# Minibinder design against a Caenorhabditis C6 domain-containing protein

The target is a C6 domain-containing protein from Caenorhabditis, possibly just one domain of it, and the binder is a 66-residue minibinder.

Target sequence: MRILILLFPFLARFSDTCAPTRSATPIVCACATSEVALLYRIDGSEGGAEAIQPLGAVTQSDANNCPTTYSITCPAPADNPTAPVSYIFQDQLSGPIVGVDVINLNCTDGNWLYLDAQNGQSLVVSVSCQWAPP

Starting binder sequence: QYPFERYDSPDPRITRLAMKIYLGPARKILRKRGGSPADRALLAQIERAVDDGDPDAFYALLAKIQ

Computed backbone of the complex, before any changes:
Amino acid sequence: MRILILLFPFLARFSDTCAPTRSATPIVCACATSEVALLYRIDGSEGGAEAIQPLGAVTQSDANNCPTTYSITCPAPADNPTAPVSYIFQDQLSGPIVGVDVINLNCTDGNWLYLDAQNGQSLVVSVSCQWAPP
Amino acid sequence: QYPFERYDSPDPRITRLAMKIYLGPARKILRKRGGSPADRALLAQIERAVDDGDPDAFYALLAKIQ
């Protein structure tokens, strides 16, 4: 399969005779929220932790409306709104992130990164949420 | 090697949650090793530490999985 089949020719404008129209080429953002899977993960159920559906929202964008901060929330259960919740990344190298209301992923060089004060930056490609019912 | 990093908190609910999250992977690792008598005893001790809410015992036992 040659790469040219995946490339549509885009018409570039070489003469700007219309002020409102600049380019037919679509803007490609460095990061997309689809690059982070928000998973309803049940692996912790063997230990007695229960899954929560993660929720994501873009909380900062650049001048081209490209997302620069992707904020993810593990919402506490409605019947236990003060329960601590945990954020778990696919690599699990920094362990669970527990006791925070929201995590912020920053777009850096085309990757969604989480900055951990103890472990530095971690690439994030999935997030799951868990809690332990009393 | 699964990274069982100790997570300490003054809130015992947070400490308990971290132990419950790690217990699932610990069970999987020990069961995958074929269920030797030593590994079954180790798993039983780990499970007891979680039930007792004893993070010092729990993490000391997790170090033996490594």

The target site consists mostly of loops, around Thr82–Val85, Leu93–Gly99 and Trp131–Pro134, with strand residues Ser86, Ile88 and Gln130 and a short helical stretch at Glu46 and Gly47.

All structures and binding outcomes here are computed, and none has been measured. Each round makes substitutions in the current lead, the best binder so far. The first lead is the starting design, which has no reliably modelled pose.

## 1. P3A/E5S

Carrying P3A/E5S, the binder is predicted to interact with the target about as strongly as the current lead. Both positions lie in its N-terminal loop. Ala3 only grazes target Leu93 and Ser5 finds no consistent partner, so these small side chains seem to offer little grip. Neither is kept.

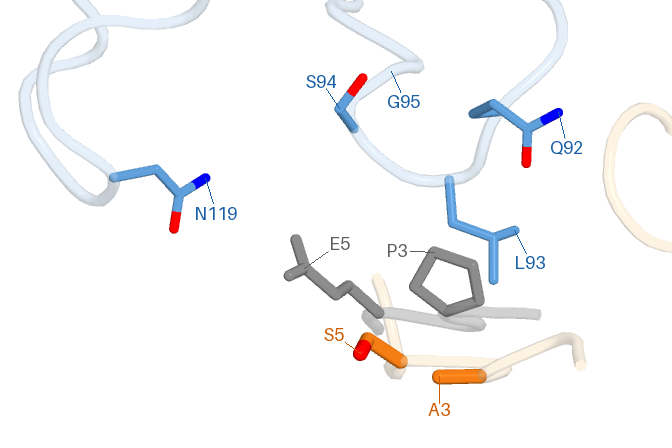
P3A/E5S near target Leu93, Ser94 and Gly95, with old side chains in gray, new ones in orange and target residues in blue. These views use one predicted model apiece and draw its polar contacts as dashes; only those that persist from model to model count as bonds in the text.

## 2. I14E/R27K

For the I14E/R27K variant, predicted affinity rises, and it becomes the lead. A defined pose emerges along the binder's first helix. Glu14 lies against target Pro84 and Val98, while Lys27 rests on target Glu46 and hydrogen-bonds to its backbone. Both side chains pair a carbon stem with a polar tip, which plausibly suits exposed loops, but their effects cannot be separated.

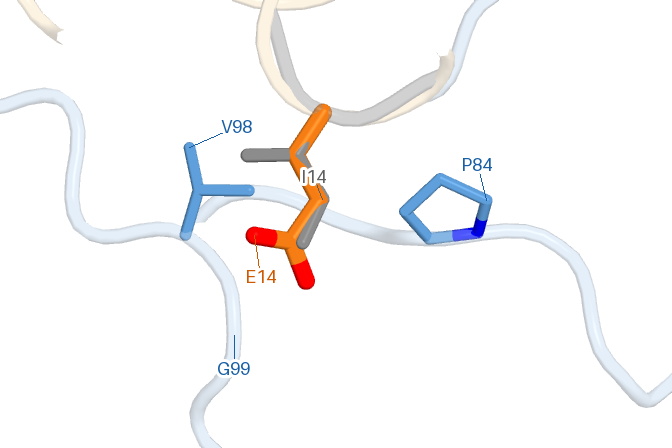
I14E beside target Pro84, Val98 and Gly99.

## 3. Y7H/R13K/E14D

The modelled affinity conferred by Y7H/R13K/E14D trails the lead's by a wide margin, and no reliable pose remains. In the lead, loop residue Tyr7 packs against target Val98 and bonds to its backbone, Arg13 bonds to the backbone of target Thr82, and Arg13 and Glu14 both touch target Pro84. All the replacements are shorter and may fall out of reach. The variant is dropped.

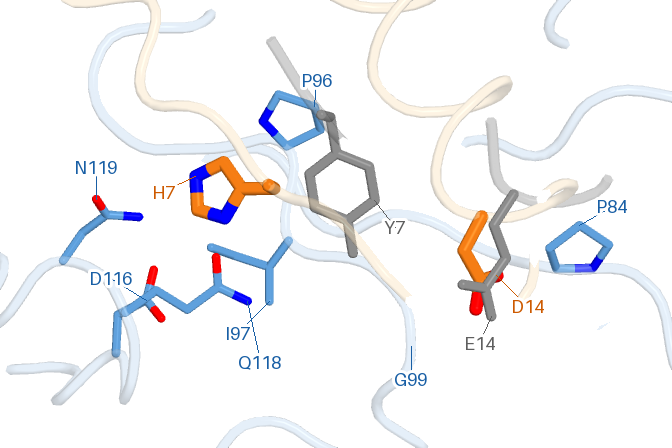
Y7H and E14D near target Pro84, Pro96 and Gly99.

## 4. Y22I/G24P

Following Y22I/G24P, the modelled complex shows impaired binding. In the first helix, Ile22 keeps the tyrosine's contact with target Pro96 but misses Leu93. Pro24 presses on target Glu46 and Gly47, which glycine only brushed. Binder Lys20 gains contact with target Gly47, and Lys27 trades its backbone bond to Glu46 for a salt bridge. Losing the ring or straining the helix with proline may outweigh the gains. The lead stands.

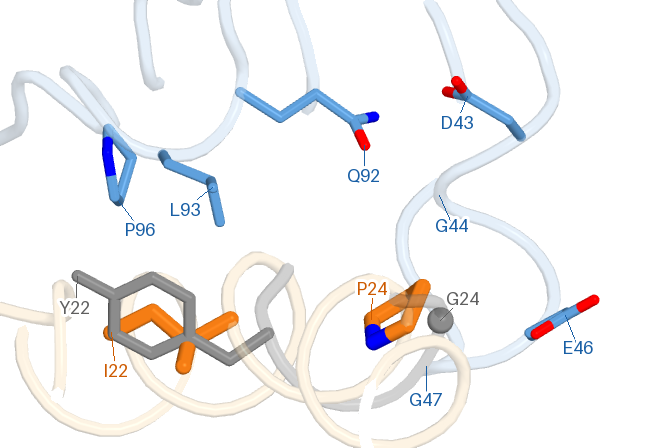
Y22I/G24P with target Glu46, Gly47, Leu93 and Pro96.

## 5. E5P/A18V/L62V

Following E5P/A18V/L62V, the target is expected to be bound far better than by the lead, and all three carry forward. In the first helix, Val18 reaches target Pro96, where alanine had no lasting contact. Position 5 in the loop and position 62 in the third helix stay off the interface. The added nonpolar packing is the most visible explanation, though the other two could act through the binder's fold.

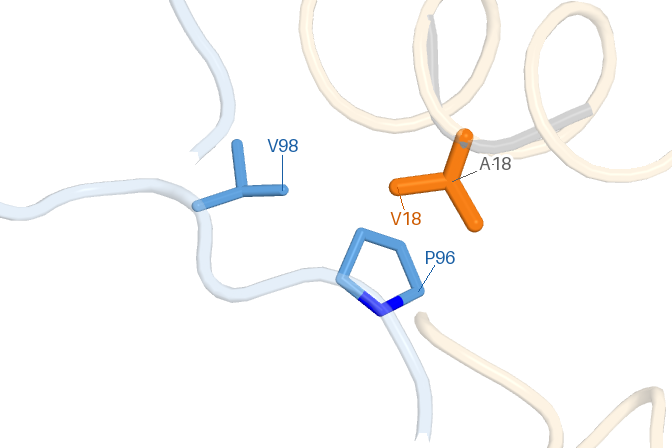
A18V beside target Pro96 and Val98.

## 6. R13A/L17Q/K27G

Carrying R13A/L17Q/K27G, the binder forms a weaker predicted interaction than the lead, and the pose shifts. Ala13 gives up target Thr82 and Pro84, and Gly27 hardly reaches target Glu46. Leu17 had nestled among target Pro84, Val85, Ser86, Trp131 and Ala132; Gln17 retains only Pro84 packing and adds a bond to the Ala132 backbone. New contacts elsewhere apparently cannot offset the losses along the helix. The variant is discarded.

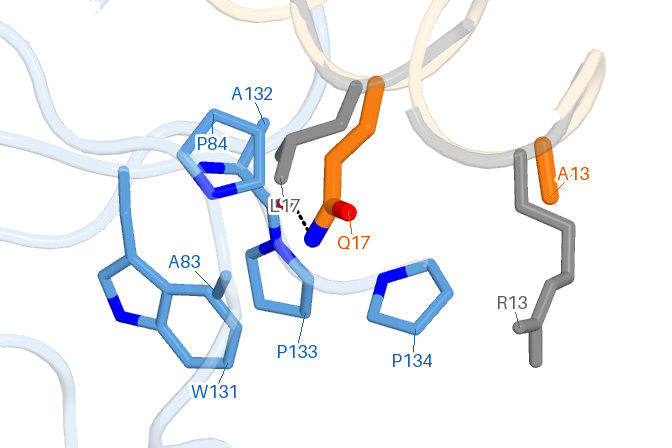
L17Q and R13A near target Pro84, Trp131 and Ala132, with the old binder laid onto the new pose.

## 7. Y7K

For the Y7K variant, computed affinity rises, making it the new lead. This loop position moves from packing against target Val98 to packing against Pro96, and binder Glu14 gains a hydrogen bond to the backbone of target Gly99. A slender, flexible lysine may let the binder settle more closely onto this loop than the ring does.

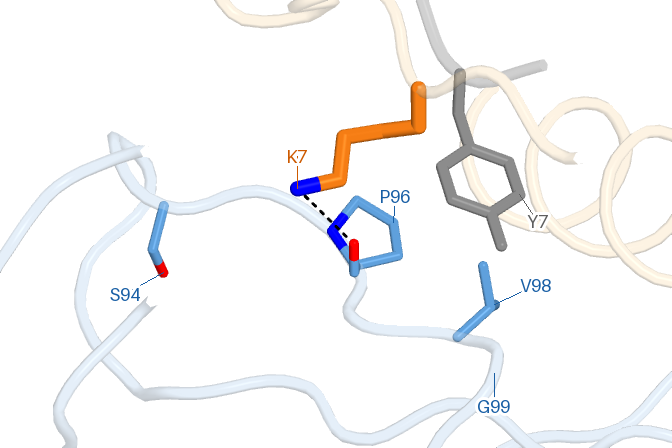
Y7K with target Ser94, Pro96, Val98 and Gly99.

## 8. K28R

The predicted affinity conferred by K28R roughly equals the lead's. In the first helix, Lys28 skims target Asp43, while Arg28 skims target Gly44 and Glu46. The charge is conserved and neither side chain engages firmly, which may explain the tie. Lys28 stays.

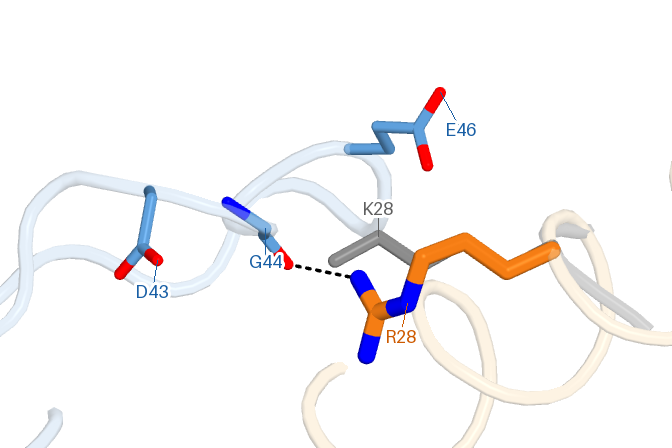
K28R near target Asp43, Gly44 and Glu46.

## 9. E14W

Following E14W, the complex shows severely impaired binding in the prediction. Trp14 still touches target Pro84 and Val98, but it packs against Gly99 and bonds to the Val85 backbone in place of glutamate's bond to Gly99. Binder Lys7 loses target Pro96, and binder Val18 loses target Val98. The bulky ring probably holds its neighbors off the surface, and it is not kept.

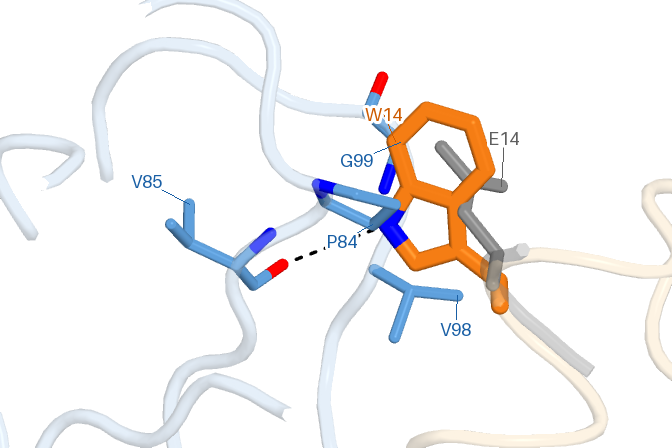
E14W among target Pro84, Val85, Val98 and Gly99.

## 10. Q1W/R13N/K27P

Following Q1W/R13N/K27P, the target is expected to be bound far worse, with no dependable pose. The lead's terminal Gln1 touches target Leu93, while Arg13 and Lys27 bond to the backbones of target Thr82 and Glu46. Asparagine may be too short and proline may distort the helix, but no single cause is isolated. The lead is unchanged.

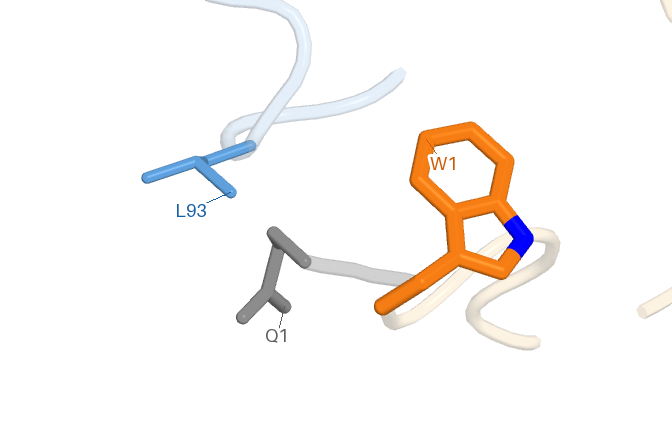
Q1W near target Leu93, with the variant laid onto the earlier design's pose.

## 11. E14D

Carrying E14D, the binder forms a much weaker predicted interaction than the lead. Asp14 keeps the charge and the contact with target Val98, but loses Pro84 and the bond to the Gly99 backbone. Being one carbon shorter, it seems unable to span both target loops, although that need not account for the whole drop. Glu14 stays.

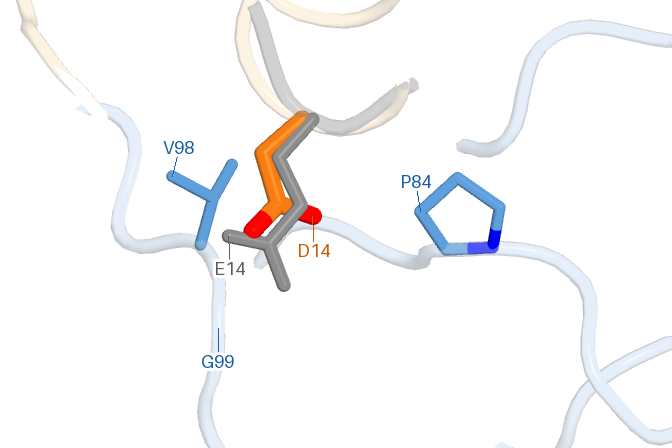
E14D beside target Pro84, Val98 and Gly99.

## 12. P25V

For the P25V variant, modelled affinity rises, and it takes over as lead. Pro25 has no stable target contact and Val25 only brushes target Gly44, so contacts explain little. Removing proline restores a backbone hydrogen-bond donor and may steady the first helix.

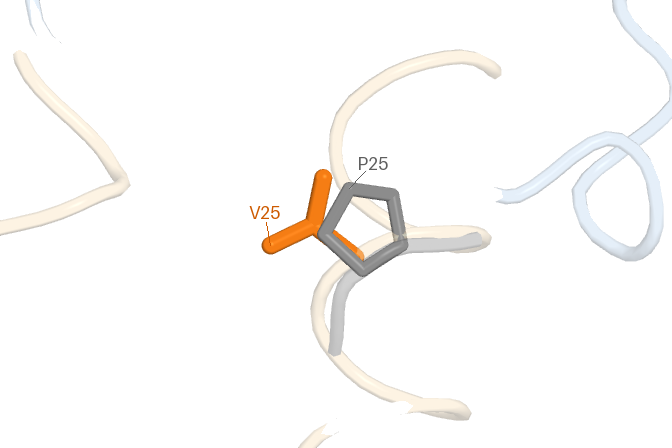
P25V, with no target residue close enough to be drawn.

## 13. V18T

The computed affinity conferred by V18T trails the lead's. Val18 now packs against target Pro96 and Val98, whereas Thr18 holds only Pro96, and binder Glu14 loses its bond to target Gly99. Threonine has nearly the same shape with a hydroxyl in place of a methyl, suggesting that this spot prefers a nonpolar group. Val18 is retained.

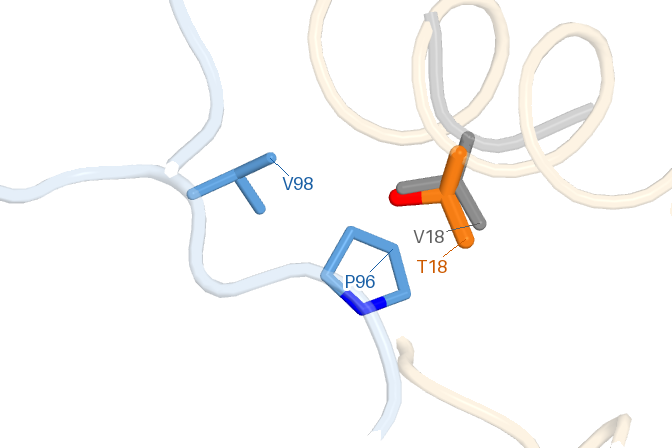
V18T beside target Pro96 and Val98.

## 14. E14D

Following E14D, this time in the lead containing Val25, the complex shows essentially unchanged predicted binding. As in round 11, Asp14 keeps target Val98 and loses Pro84 and Gly99, so its contacts do not explain the different outcome. The cost of shortening this side chain may depend on the rest of the helix, or reflect uncertainty in the prediction. Glu14 remains.

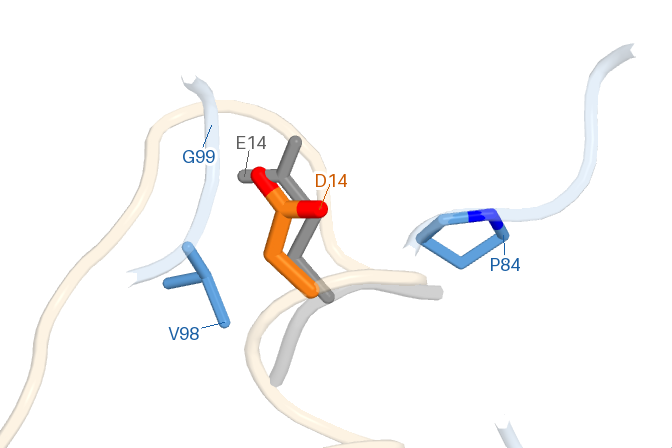
E14D with target Pro84, Val98 and Gly99.

## 15. K7N/R16Q/L17N

Following K7N/R16Q/L17N, the target is expected to be bound far worse, and the pose becomes unreliable. In the lead, Lys7 bonds to the backbones of target Ser94 and Pro96, Arg16 bonds to that of target Pro133, and Leu17 packs against target Val85, Ser86, Trp131 and Ala132. The neutral amides probably lack the reach of the basic residues and the nonpolar surface of leucine. None is kept.

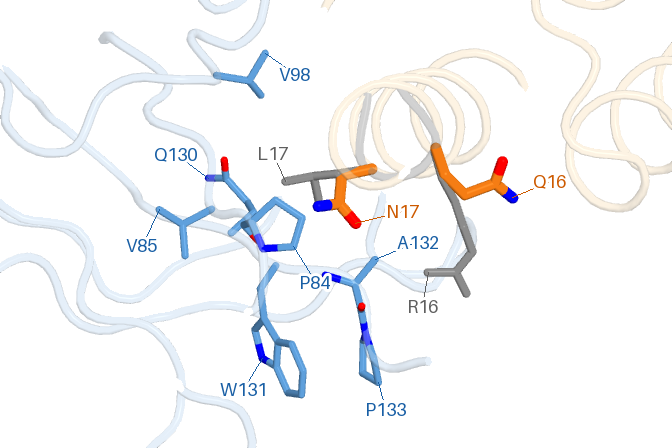
R16Q and L17N near target Val85, Trp131, Ala132 and Pro133, with the variant laid onto the earlier design's pose.

## 16. E14Q/R31K

Carrying E14Q/R31K, the binder forms a weaker modelled interaction than the lead. Gln14 preserves packing against target Pro84 and Val98 but loses the Gly99 bond, and Lys31 in the first helix loses arginine's salt bridge to target Glu46. Binder Gln1 and Lys7 also slip from target Leu93 and Pro96. Either lost polar link could be responsible, and the lead stands.

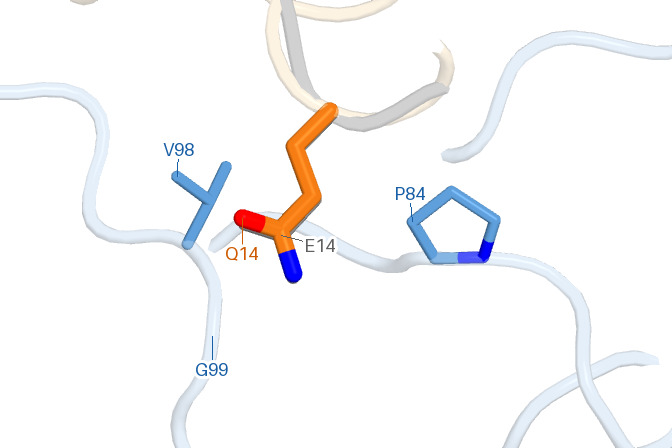
E14Q beside target Pro84, Val98 and Gly99.

## 17. R13S/E14A/K20E

For the R13S/E14A/K20E variant, predicted affinity falls sharply and no trustworthy pose is found. Serine and alanine are probably too small to replace the contacts of Arg13 and Glu14 with target Thr82, Pro84, Val98 and Gly99. K20E also reverses a charge that sits against target Gly47, next to acidic Glu46. The variant is dropped.

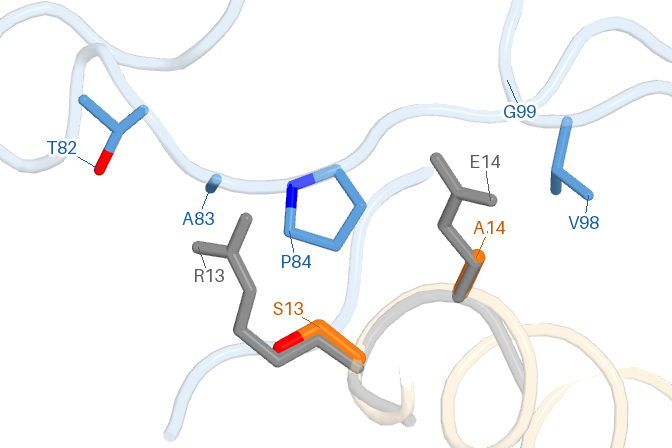
R13S and E14A near target Thr82, Pro84, Val98 and Gly99, with the variant laid onto the earlier design's pose.

## Final design

The best design is the lead from round 12, carrying E5P/Y7K/I14E/A18V/P25V/R27K/L62V. Its interface is confidently modelled, and it is predicted to bind far better than the start.

Final binder sequence: QYPFPRKDSPDPRETRLVMKIYLGVAKKILRKRGGSPADRALLAQIERAVDDGDPDAFYALVAKIQ

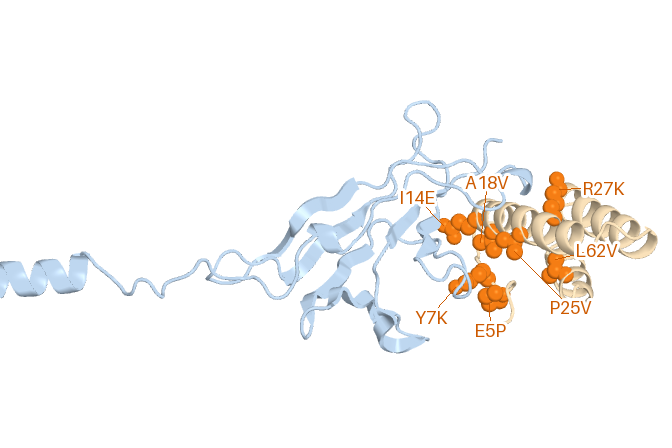
The final complex, with the target in pale blue, the binder in pale orange and side chains that differ from the start as orange spheres.

## What this target wants from a binder

The predictions favor a helix with a nonpolar center. Binder Leu17 sits against target Val85, Ser86, Trp131 and Ala132, and Val18 against target Pro96 and Val98, where it does better than threonine. Binder Ile21 covers target Ile88, Pro96 and Gln130, with Tyr22 also on Pro96, though neither is tested alone.

Around that center, the models favor long polar side chains that reach the target's backbone: Lys7 to Ser94 and Pro96, Arg13 to Thr82, Glu14 to Gly99, Arg16 to Pro133 and Lys27 to Glu46. Binder Arg31 adds a salt bridge to target Glu46, and Lys20 and Leu23 rest on target Gly47. Among these, only positions 7 and 14 are varied singly. Lysine beats tyrosine at 7, and glutamate is the safest choice at 14, where aspartate ties in one background and falls far behind in another.

The predictions argue against tryptophan at position 14 and against proline at 25. More tentatively, since these changes come in combination, they disfavor polar residues at 17, shorter side chains at 13, and new prolines at 24 or 27.